Side-chain replacements in an antibody Fv against a DUF4352 protein

The target is a DUF4352 domain-containing protein from Hydrogenibacillus schlegelii: MMKRWKWVMTIASLAFVLPACSTLSDRVGPSHDQATQTEAEQGSQAEPQAGTAENRPDKENRSATAPTKKPPSKGKRQFPYTLDLDLQQSHPNGSTVTLHKLTADEKYIKIEFEAVQSAGTTLLSRSWNDVKYKPSLIDDTGFAYKYIDPAKNQDLRIDRGQMLSGTLVFYGKLKDEAKTLTLTFNKEYEYEKDSNSTWNPYYQFTIDLSN

The starting Fv: VH: EVQLVESGGGLIQPGGSLRLSCVVSGFTVSTRPMSWIRQAPGKGLEWVSVILPYGYTDYADSVKGRFTISRDSSQNTLYLQMNSLRAEDTAVYYCARLSIYRDAWGQGTLVTVSS VL: DIQMTQSPSPLSASVGDRVTITCQASQDIDKYLNWYQQKPGKAPKLLIHDASSLQAGVPSRFSGSGSGTDFTFTISSLQPEDIATYYCQQHYQIKLTFGGGTKVEIK

Backbone model:
Amino acid sequence: MMKRWKWVMTIASLAFVLPACSTLSDRVGPSHDQATQTEAEQGSQAEPQAGTAENRPDKENRSATAPTKKPPSKGKRQFPYTLDLDLQQSHPNGSTVTLHKLTADEKYIKIEFEAVQSAGTTLLSRSWNDVKYKPSLIDDTGFAYKYIDPAKNQDLRIDRGQMLSGTLVFYGKLKDEAKTLTLTFNKEYEYEKDSNSTWNPYYQFTIDLSN
Amino acid sequence: EVQLVESGGGLIQPGGSLRLSCVVSGFTVSTRPMSWIRQAPGKGLEWVSVILPYGYTDYADSVKGRFTISRDSSQNTLYLQMNSLRAEDTAVYYCARLSIYRDAWGQGTLVTVSS
Amino acid sequence: DIQMTQSPSPLSASVGDRVTITCQASQDIDKYLNWYQQKPGKAPKLLIHDASSLQAGVPSRFSGSGSGTDFTFTISSLQPEDIATYYCQQHYQIKLTFGGGTKVEIK
């Protein structure tokens, strides 16, 4: 079983590859997500007294202020465009989401992220073919970039005690005139943003494109 | 700049207690998952504990019930309270912000548990 | 808990050699495996996250591959500055675990 490691080595420069964890059986049941996962486990409240770390980093998300390494000039954006983010928010349901890096080319906007869930279950997307349950990326001109599902784990599901990392992919050329992007997870569930038992934590990140 | 500076290590007898401190600068300690990792002399890395932004904590089985991770946001400091120390707890203890993109580690503080 | 079994340990090689280190997880951890480098007297440094993604500033001679339970770390052409101990680490669970380490030496 532990042989032939070297023969798996194909020089594939695909930085974004999800293994076979999102099969056809990843369907948990569409109504499961709208049924409000109210089976709250008290474990998720072990220390919600932090209270200050709700939908956004409460004090210092220093990277949110200064994309200084890529000085685009003349208001015309050079591609590939790359921006270090280091934006982090936590949710009362025990999850934390960190955005690390944005890369954009002529066709796609990609956002590298990681997430952790300590107390319950989190879904950051849905495998359903319904755009309003997908991550949303909209610029300040009002243009919405189209989310592309990953090959695996299309719900972006994180169970208790698990970590998740990956790349969010949006189709569309980043507009030259855009100054900010807003990334939203679970936008249909904003009304339960304070729930410590939800599976659908609301997250909203503002990305300053500066230039 | 991110800096993590551990202190509080030293020589202690078995059964004793120590509290390690990690003073953090360049980010707010309460907004990030924070970990302690230890390394016995000549041995490998062993994860010890984590604290998450909402105060969730977890521990390696070898230290559970004896060690407590905590933080103080007003001093931007992470702590590890170590009780009922044993010879096998002898190690360099690192404070770390572990992340797939930008990890940050202190230089470590040595704890020696010996009679 | 997820155990990480790392081999070989130790490893001696000549400058310019291809070095291969393997790591096996006791359960499927998908791609959620990191590789760290630790030089004597220093804290560990993350080189590769999620099996194959290089950290910024890491030389291209370092690479990683694998998914599930079997992972490989490769230095394509060993350099003198690569003398270090290398650790795999799973982050599929919050209860992190490291491999036992592979000390790489120049012979």

The site is mostly β-strand, around D84–H100, E112–S118 and G161–S165. Unprefixed residues belong to the target, while H: and L: mark the antibody's heavy and light chains, each numbered sequentially. None of these binders has been made or assayed, so all structures and outcomes are computed. Each mutant is built on, and compared with, the best design so far, the incumbent.

1. H:T31S, H:R32A and H:Y101H. H:T31 only grazes the target, H:R32 salt-bridges D86 and hydrogen-bonds Q88, and H:Y101 hydrogen-bonds D84 and lies against H100 and K101. The predicted verdict is a badly impaired binder. No reliable pose emerges, so the new contacts are unknown. Disturbing two polar anchors at once may be too much.

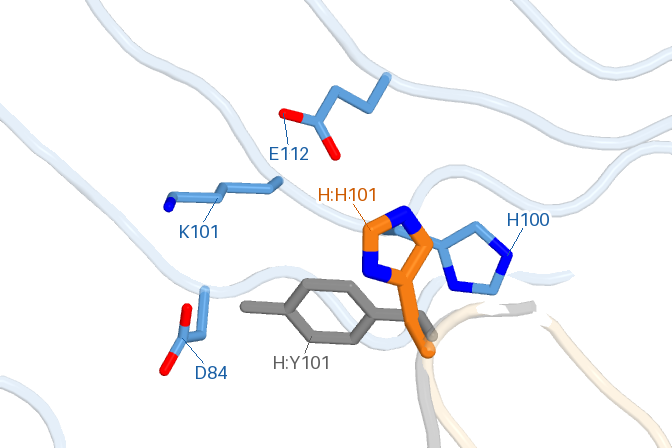
H:Y101H near D84, H100, K101 and E112, with the old side chain gray, the new one orange and target residues blue. Only one of the repeated predictions is pictured each time, with dashes for its possible hydrogen bonds; the text follows the consensus of the predictions, so the two can differ.

2. H:R32H, H:I100M and L:Y92R. H:R32 pairs with D86, H:I100 rests on H100 and E114, and L:Y92 hydrogen-bonds Q162 and the M163 backbone. In a word, the prediction is worse. The Fv docks differently. L:R92 keeps the tyrosine's bonds, but H:M100 leaves H100 and H:H32 only leans on Q88. Losing the D86 partner is one plausible cost.

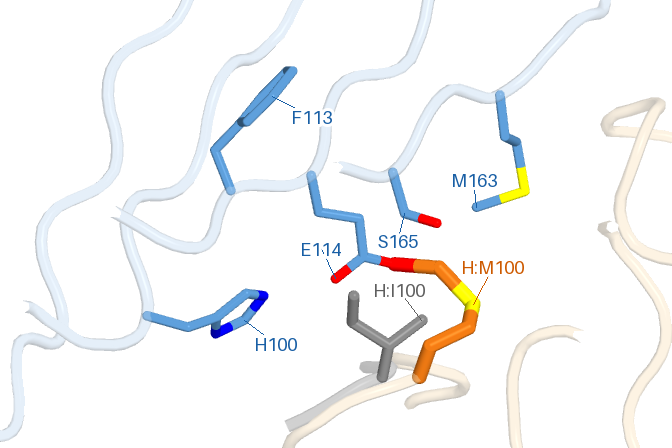
H:I100M with H100, E114, M163 and S165.

3. H:Y54L. This CDR-H2 tyrosine lies against S90, H91 and P92. The replacement appears beneficial to predicted binding and becomes the incumbent. The pose shifts and leucine settles on S90 and G94. Glycine leaves the backbone exposed, and a compact aliphatic group may fit there better than a ring.

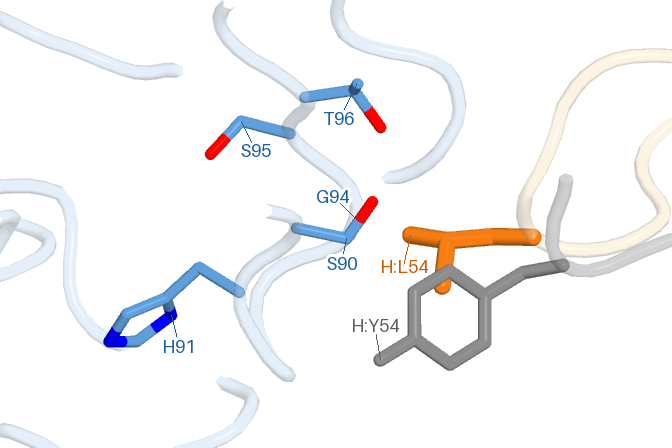
H:Y54L near S90, H91 and G94, with the old binder overlaid on the new pose.

4. L:S53N and L:H91R. L:S53 has no persistent contact, and L:H91 in CDR-L3 just brushes M163 and S165. With these applied, predicted binding goes up, and both carry forward. L:N53 still holds nothing, while L:R91 salt-bridges E114 and packs against M163, though H:I100 loses its backbone bond to E114. Arginine's reach and charge are the likely benefit.

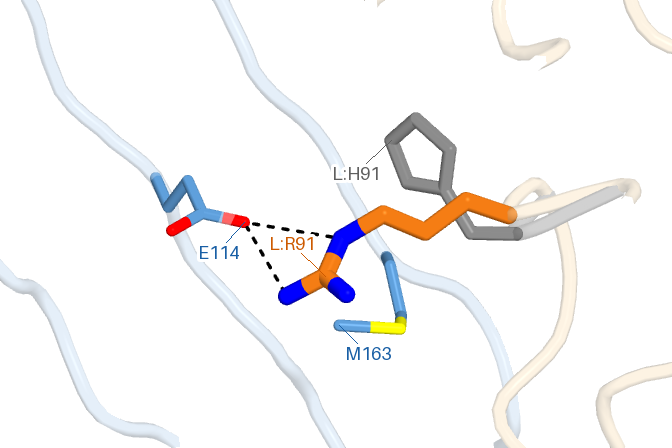
L:H91R with E114 and M163, the old binder overlaid on the new pose.

5. H:Y101G, L:Y32F and L:D50R. H:Y101 now rests on H100 and E112, L:Y32 covers L164 and S165 and bonds to the latter's backbone, and L:D50 hydrogen-bonds S165. Modelled binding is weaker than the incumbent's. In a different pose, L:R50 salt-bridges E112 and L:F32 keeps its packing, but H:G101 loses contact and both S165 bonds go. The new ion pair apparently cannot cover those losses.

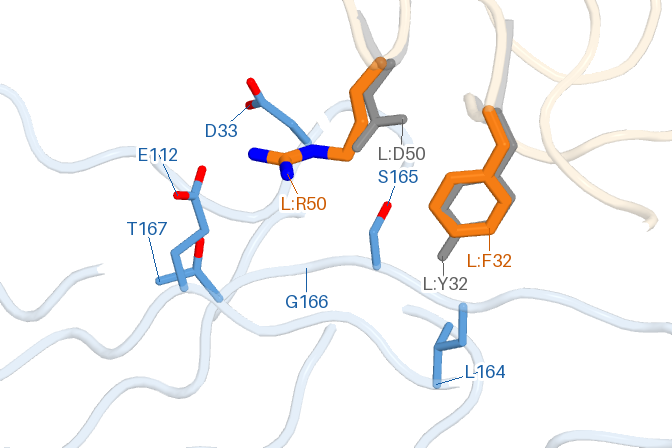
L:D50R and L:Y32F near E112, L164 and S165, the old binder overlaid on the new pose.

6. H:R32Y. The CDR-H1 arginine binds D86 through both its carboxylate and its backbone, and leans on Q88. This leaves predicted affinity about unchanged, so the incumbent stays. Tyrosine hydrogen-bonds D86, H:R102 gains a salt bridge to D84, and H:I100 recovers its E114 bond. Those gains may offset the lost ion pair.

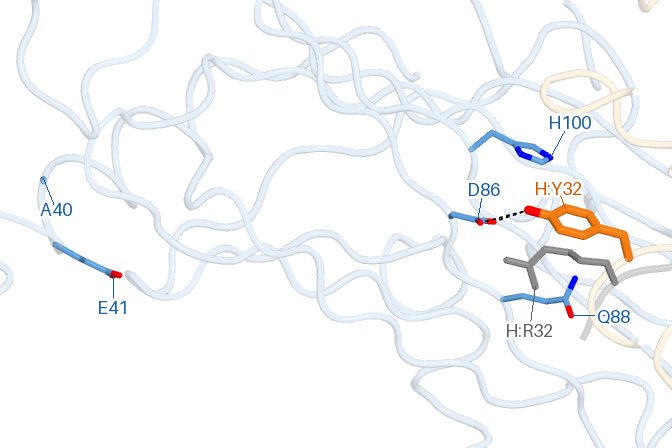
H:R32Y with D86, Q88 and H100.

7. H:L54I and H:S99R. H:L54 sits on S90 and G94, and H:S99 lightly touches H100 and E114. The computed verdict is a severely impaired binder. Isoleucine retains only G94. H:R99 bonds to H100 and salt-bridges D86, while H:R102 loses its own D86 bridge and H:R32 its bond to that backbone. Three arginines may be crowding one carboxylate.

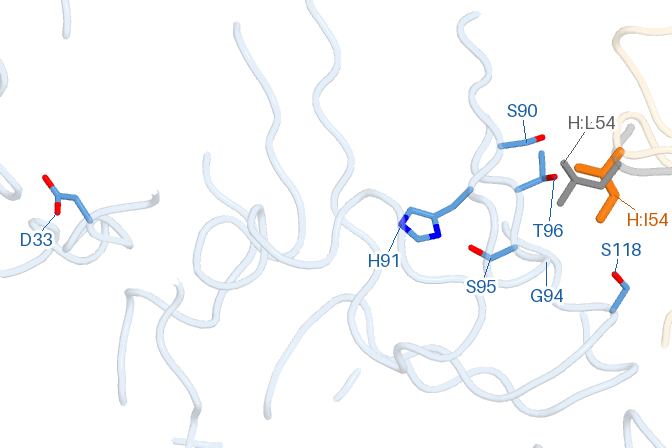
H:L54I near S90, G94 and T96.

8. H:L54V, H:Y101I and L:D50S. The outgoing residues touch S90 and G94, H100 and E112, and S165, respectively. The one-word forecast is worse. Valine keeps only G94, isoleucine only H100, and serine hardly reaches S165. The H:R102–D86 and L:R91–E114 bridges also break. Smaller side chains seem to loosen the interface, though no single one can be blamed.

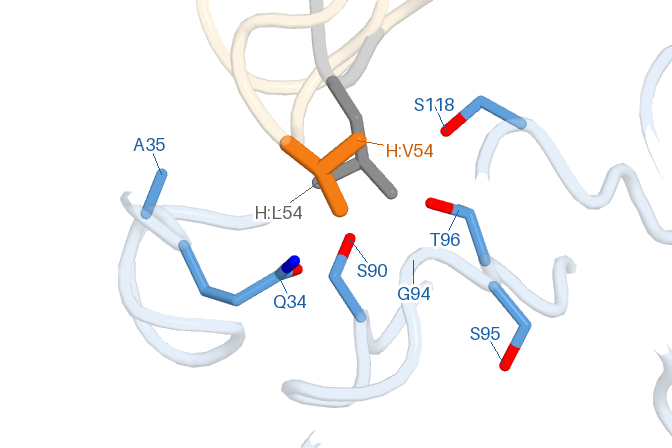
H:L54V near S90, G94 and T96.

9. H:R32Y and L:D30S. H:R32 holds D86 and Q88, while L:D30 only skims K152. The pair appears inconsequential for predicted binding and is not kept. Tyrosine again hydrogen-bonds D86 and L:S30 has no lasting contact, suggesting that L:30 contributes little.

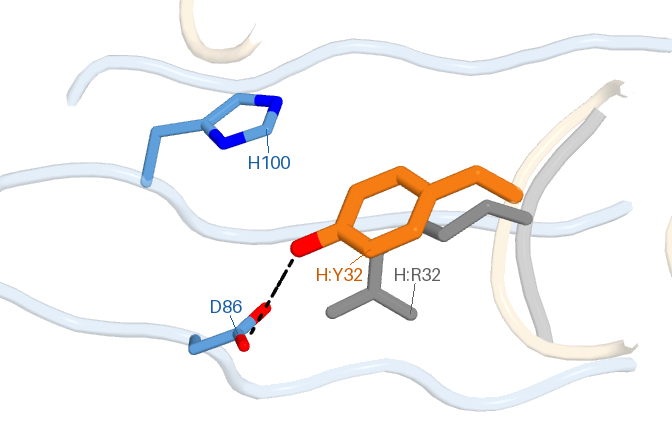
H:R32Y with D86 and H100, the old binder overlaid on the new pose.

10. H:T31L, H:L54D and L:I94V. H:T31 bonds to Q88 through its own backbone, H:L54 covers S90 and G94, and L:I94 packs against V116, S118 and G161. Apply these and binding is expected to drop. The backbone bonds at H:31 and L:94 survive, but H:D54 trades its packing for a hydrogen bond to S118, and L:V94 leaves V116 and S118 while picking up M163. Lost nonpolar coverage is a likely cause.

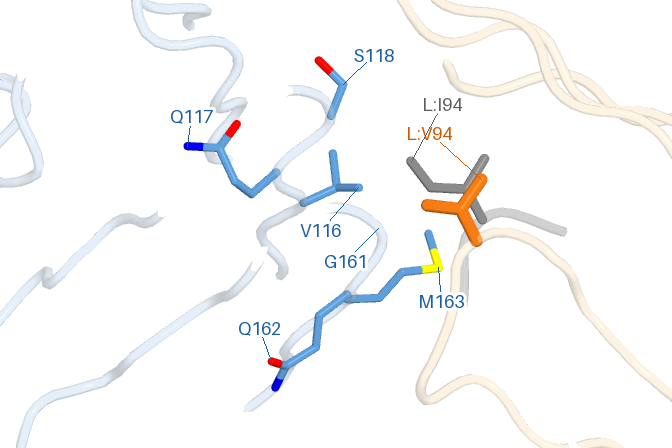
L:I94V with V116, S118, G161 and M163.

11. L:R91H. The arginine pairs with E114 and lies along M163. Predicted binding for this reversion is weaker than the incumbent's. Histidine merely brushes M163 and S165. Since L:N53 remains, this isolates the arginine's value and points to it as the source of the gain in mutant 4.

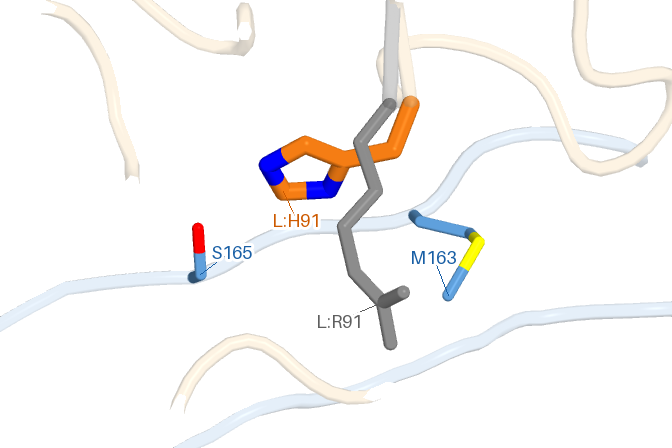
L:R91H with M163 and S165, the old binder overlaid on the new pose.

12. H:R32Y, L:Y32F and L:Y92R. H:R32 grips D86, L:Y32 covers L164 and S165, and L:Y92 engages Q162 and the M163 backbone. Together they raise predicted affinity, giving a new incumbent. H:Y32 bonds to D86, L:F32 keeps the packing without the hydrogen bond, and L:R92 retains just the backbone bond. The benefit may lie in CDR-H3, where H:R102 gains D84 and the H100 backbone and H:I100 regains its E114 bond. H:R32Y alone is neutral and makes two of those gains, so the light-chain pair probably contributes, though the contacts do not show how.

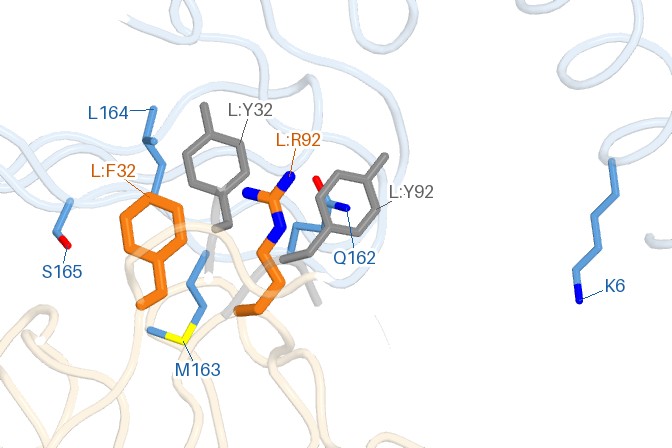
L:Y92R and L:Y32F with Q162, M163, L164 and S165.

13. H:Y32D, H:Y56F and L:F32Y. H:Y32 hydrogen-bonds D86, H:Y56 rests on S118, and L:F32 on L164 and S165. The modelled verdict is an impaired binder. Both swapped rings keep their packing, but H:D32 puts a negative charge near E114, H:R102 loses its D84 bridge, and H:Y101 loses a bond to E112. Repulsion from this acidic patch is the likeliest explanation.

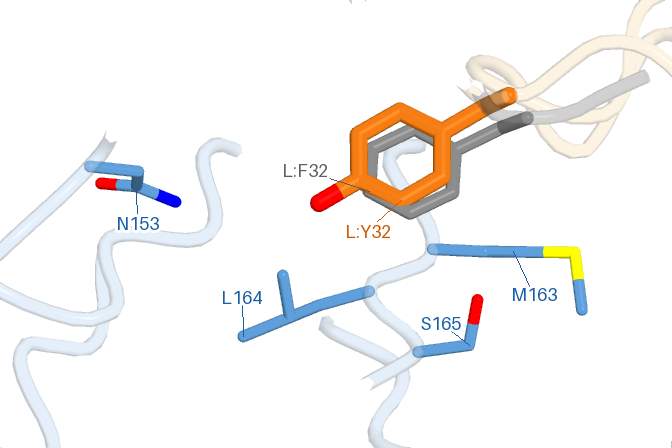
L:F32Y with M163, L164 and S165.

14. H:L54M, H:S99A and H:Y101H. H:L54 packs against S90 and G94, H:S99 now hydrogen-bonds H100 and E114, and H:Y101 touches H100 and bonds to E112. Summed up, the prediction is much worse. Histidine preserves the tyrosine's contacts, but methionine moves to S95 and alanine loses both hydrogen bonds. The missing hydroxyl and displaced packing are plausible causes, though these replacements are not separated.

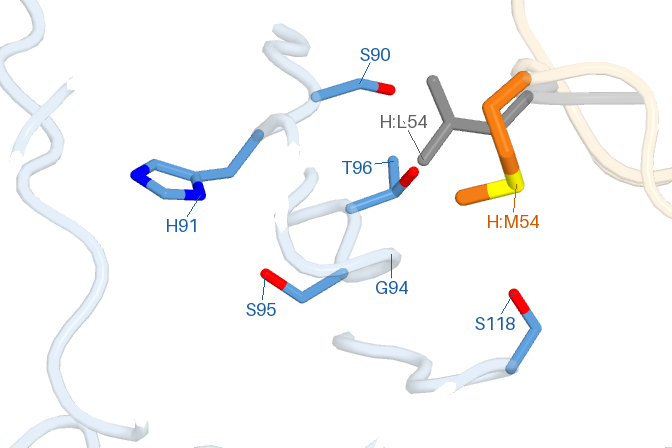
H:L54M near S90, G94 and S95.

The best design is mutant 12, carrying H:R32Y, H:Y54L, L:Y32F, L:S53N, L:H91R and L:Y92R. It has a confidently modelled interface and is predicted to bind far better than the start: VH: EVQLVESGGGLIQPGGSLRLSCVVSGFTVSTYPMSWIRQAPGKGLEWVSVILPLGYTDYADSVKGRFTISRDSSQNTLYLQMNSLRAEDTAVYYCARLSIYRDAWGQGTLVTVSS VL: DIQMTQSPSPLSASVGDRVTITCQASQDIDKFLNWYQQKPGKAPKLLIHDASNLQAGVPSRFSGSGSGTDFTFTISSLQPEDIATYYCQQRRQIKLTFGGGTKVEIK

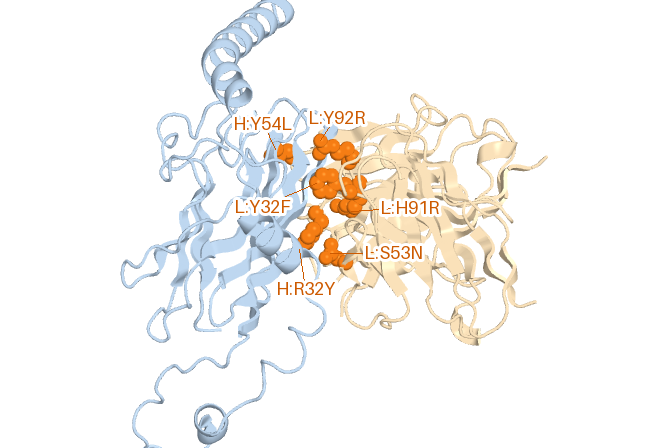
The final complex, with the target pale blue, the binder pale orange and side chains that differ from the start as orange spheres.

So what does this target want? The predictions favor well-placed positive charge against its acidic residues: arginine at L:91 for E114, and at H:102 for D84 and D86. At H:32, arginine and tyrosine both serve as partners for D86. They also favor leucine at H:54 over S90 and G94. With less direct evidence, they favor isoleucine at L:94 over V116, an aromatic ring at L:32 over L164, tyrosine at H:101, and small hydrogen-bonding side chains at H:99 and L:50. Backbone bonds from L:92 and L:94 to M163 and G161 hold the light chain in place.

The things to avoid, mostly inferred from combined replacements, are an acid at H:32, a bulky arginine at H:99, and trimming the side chains at H:101 or L:94. A new salt bridge is not enough if established contacts are lost along the way.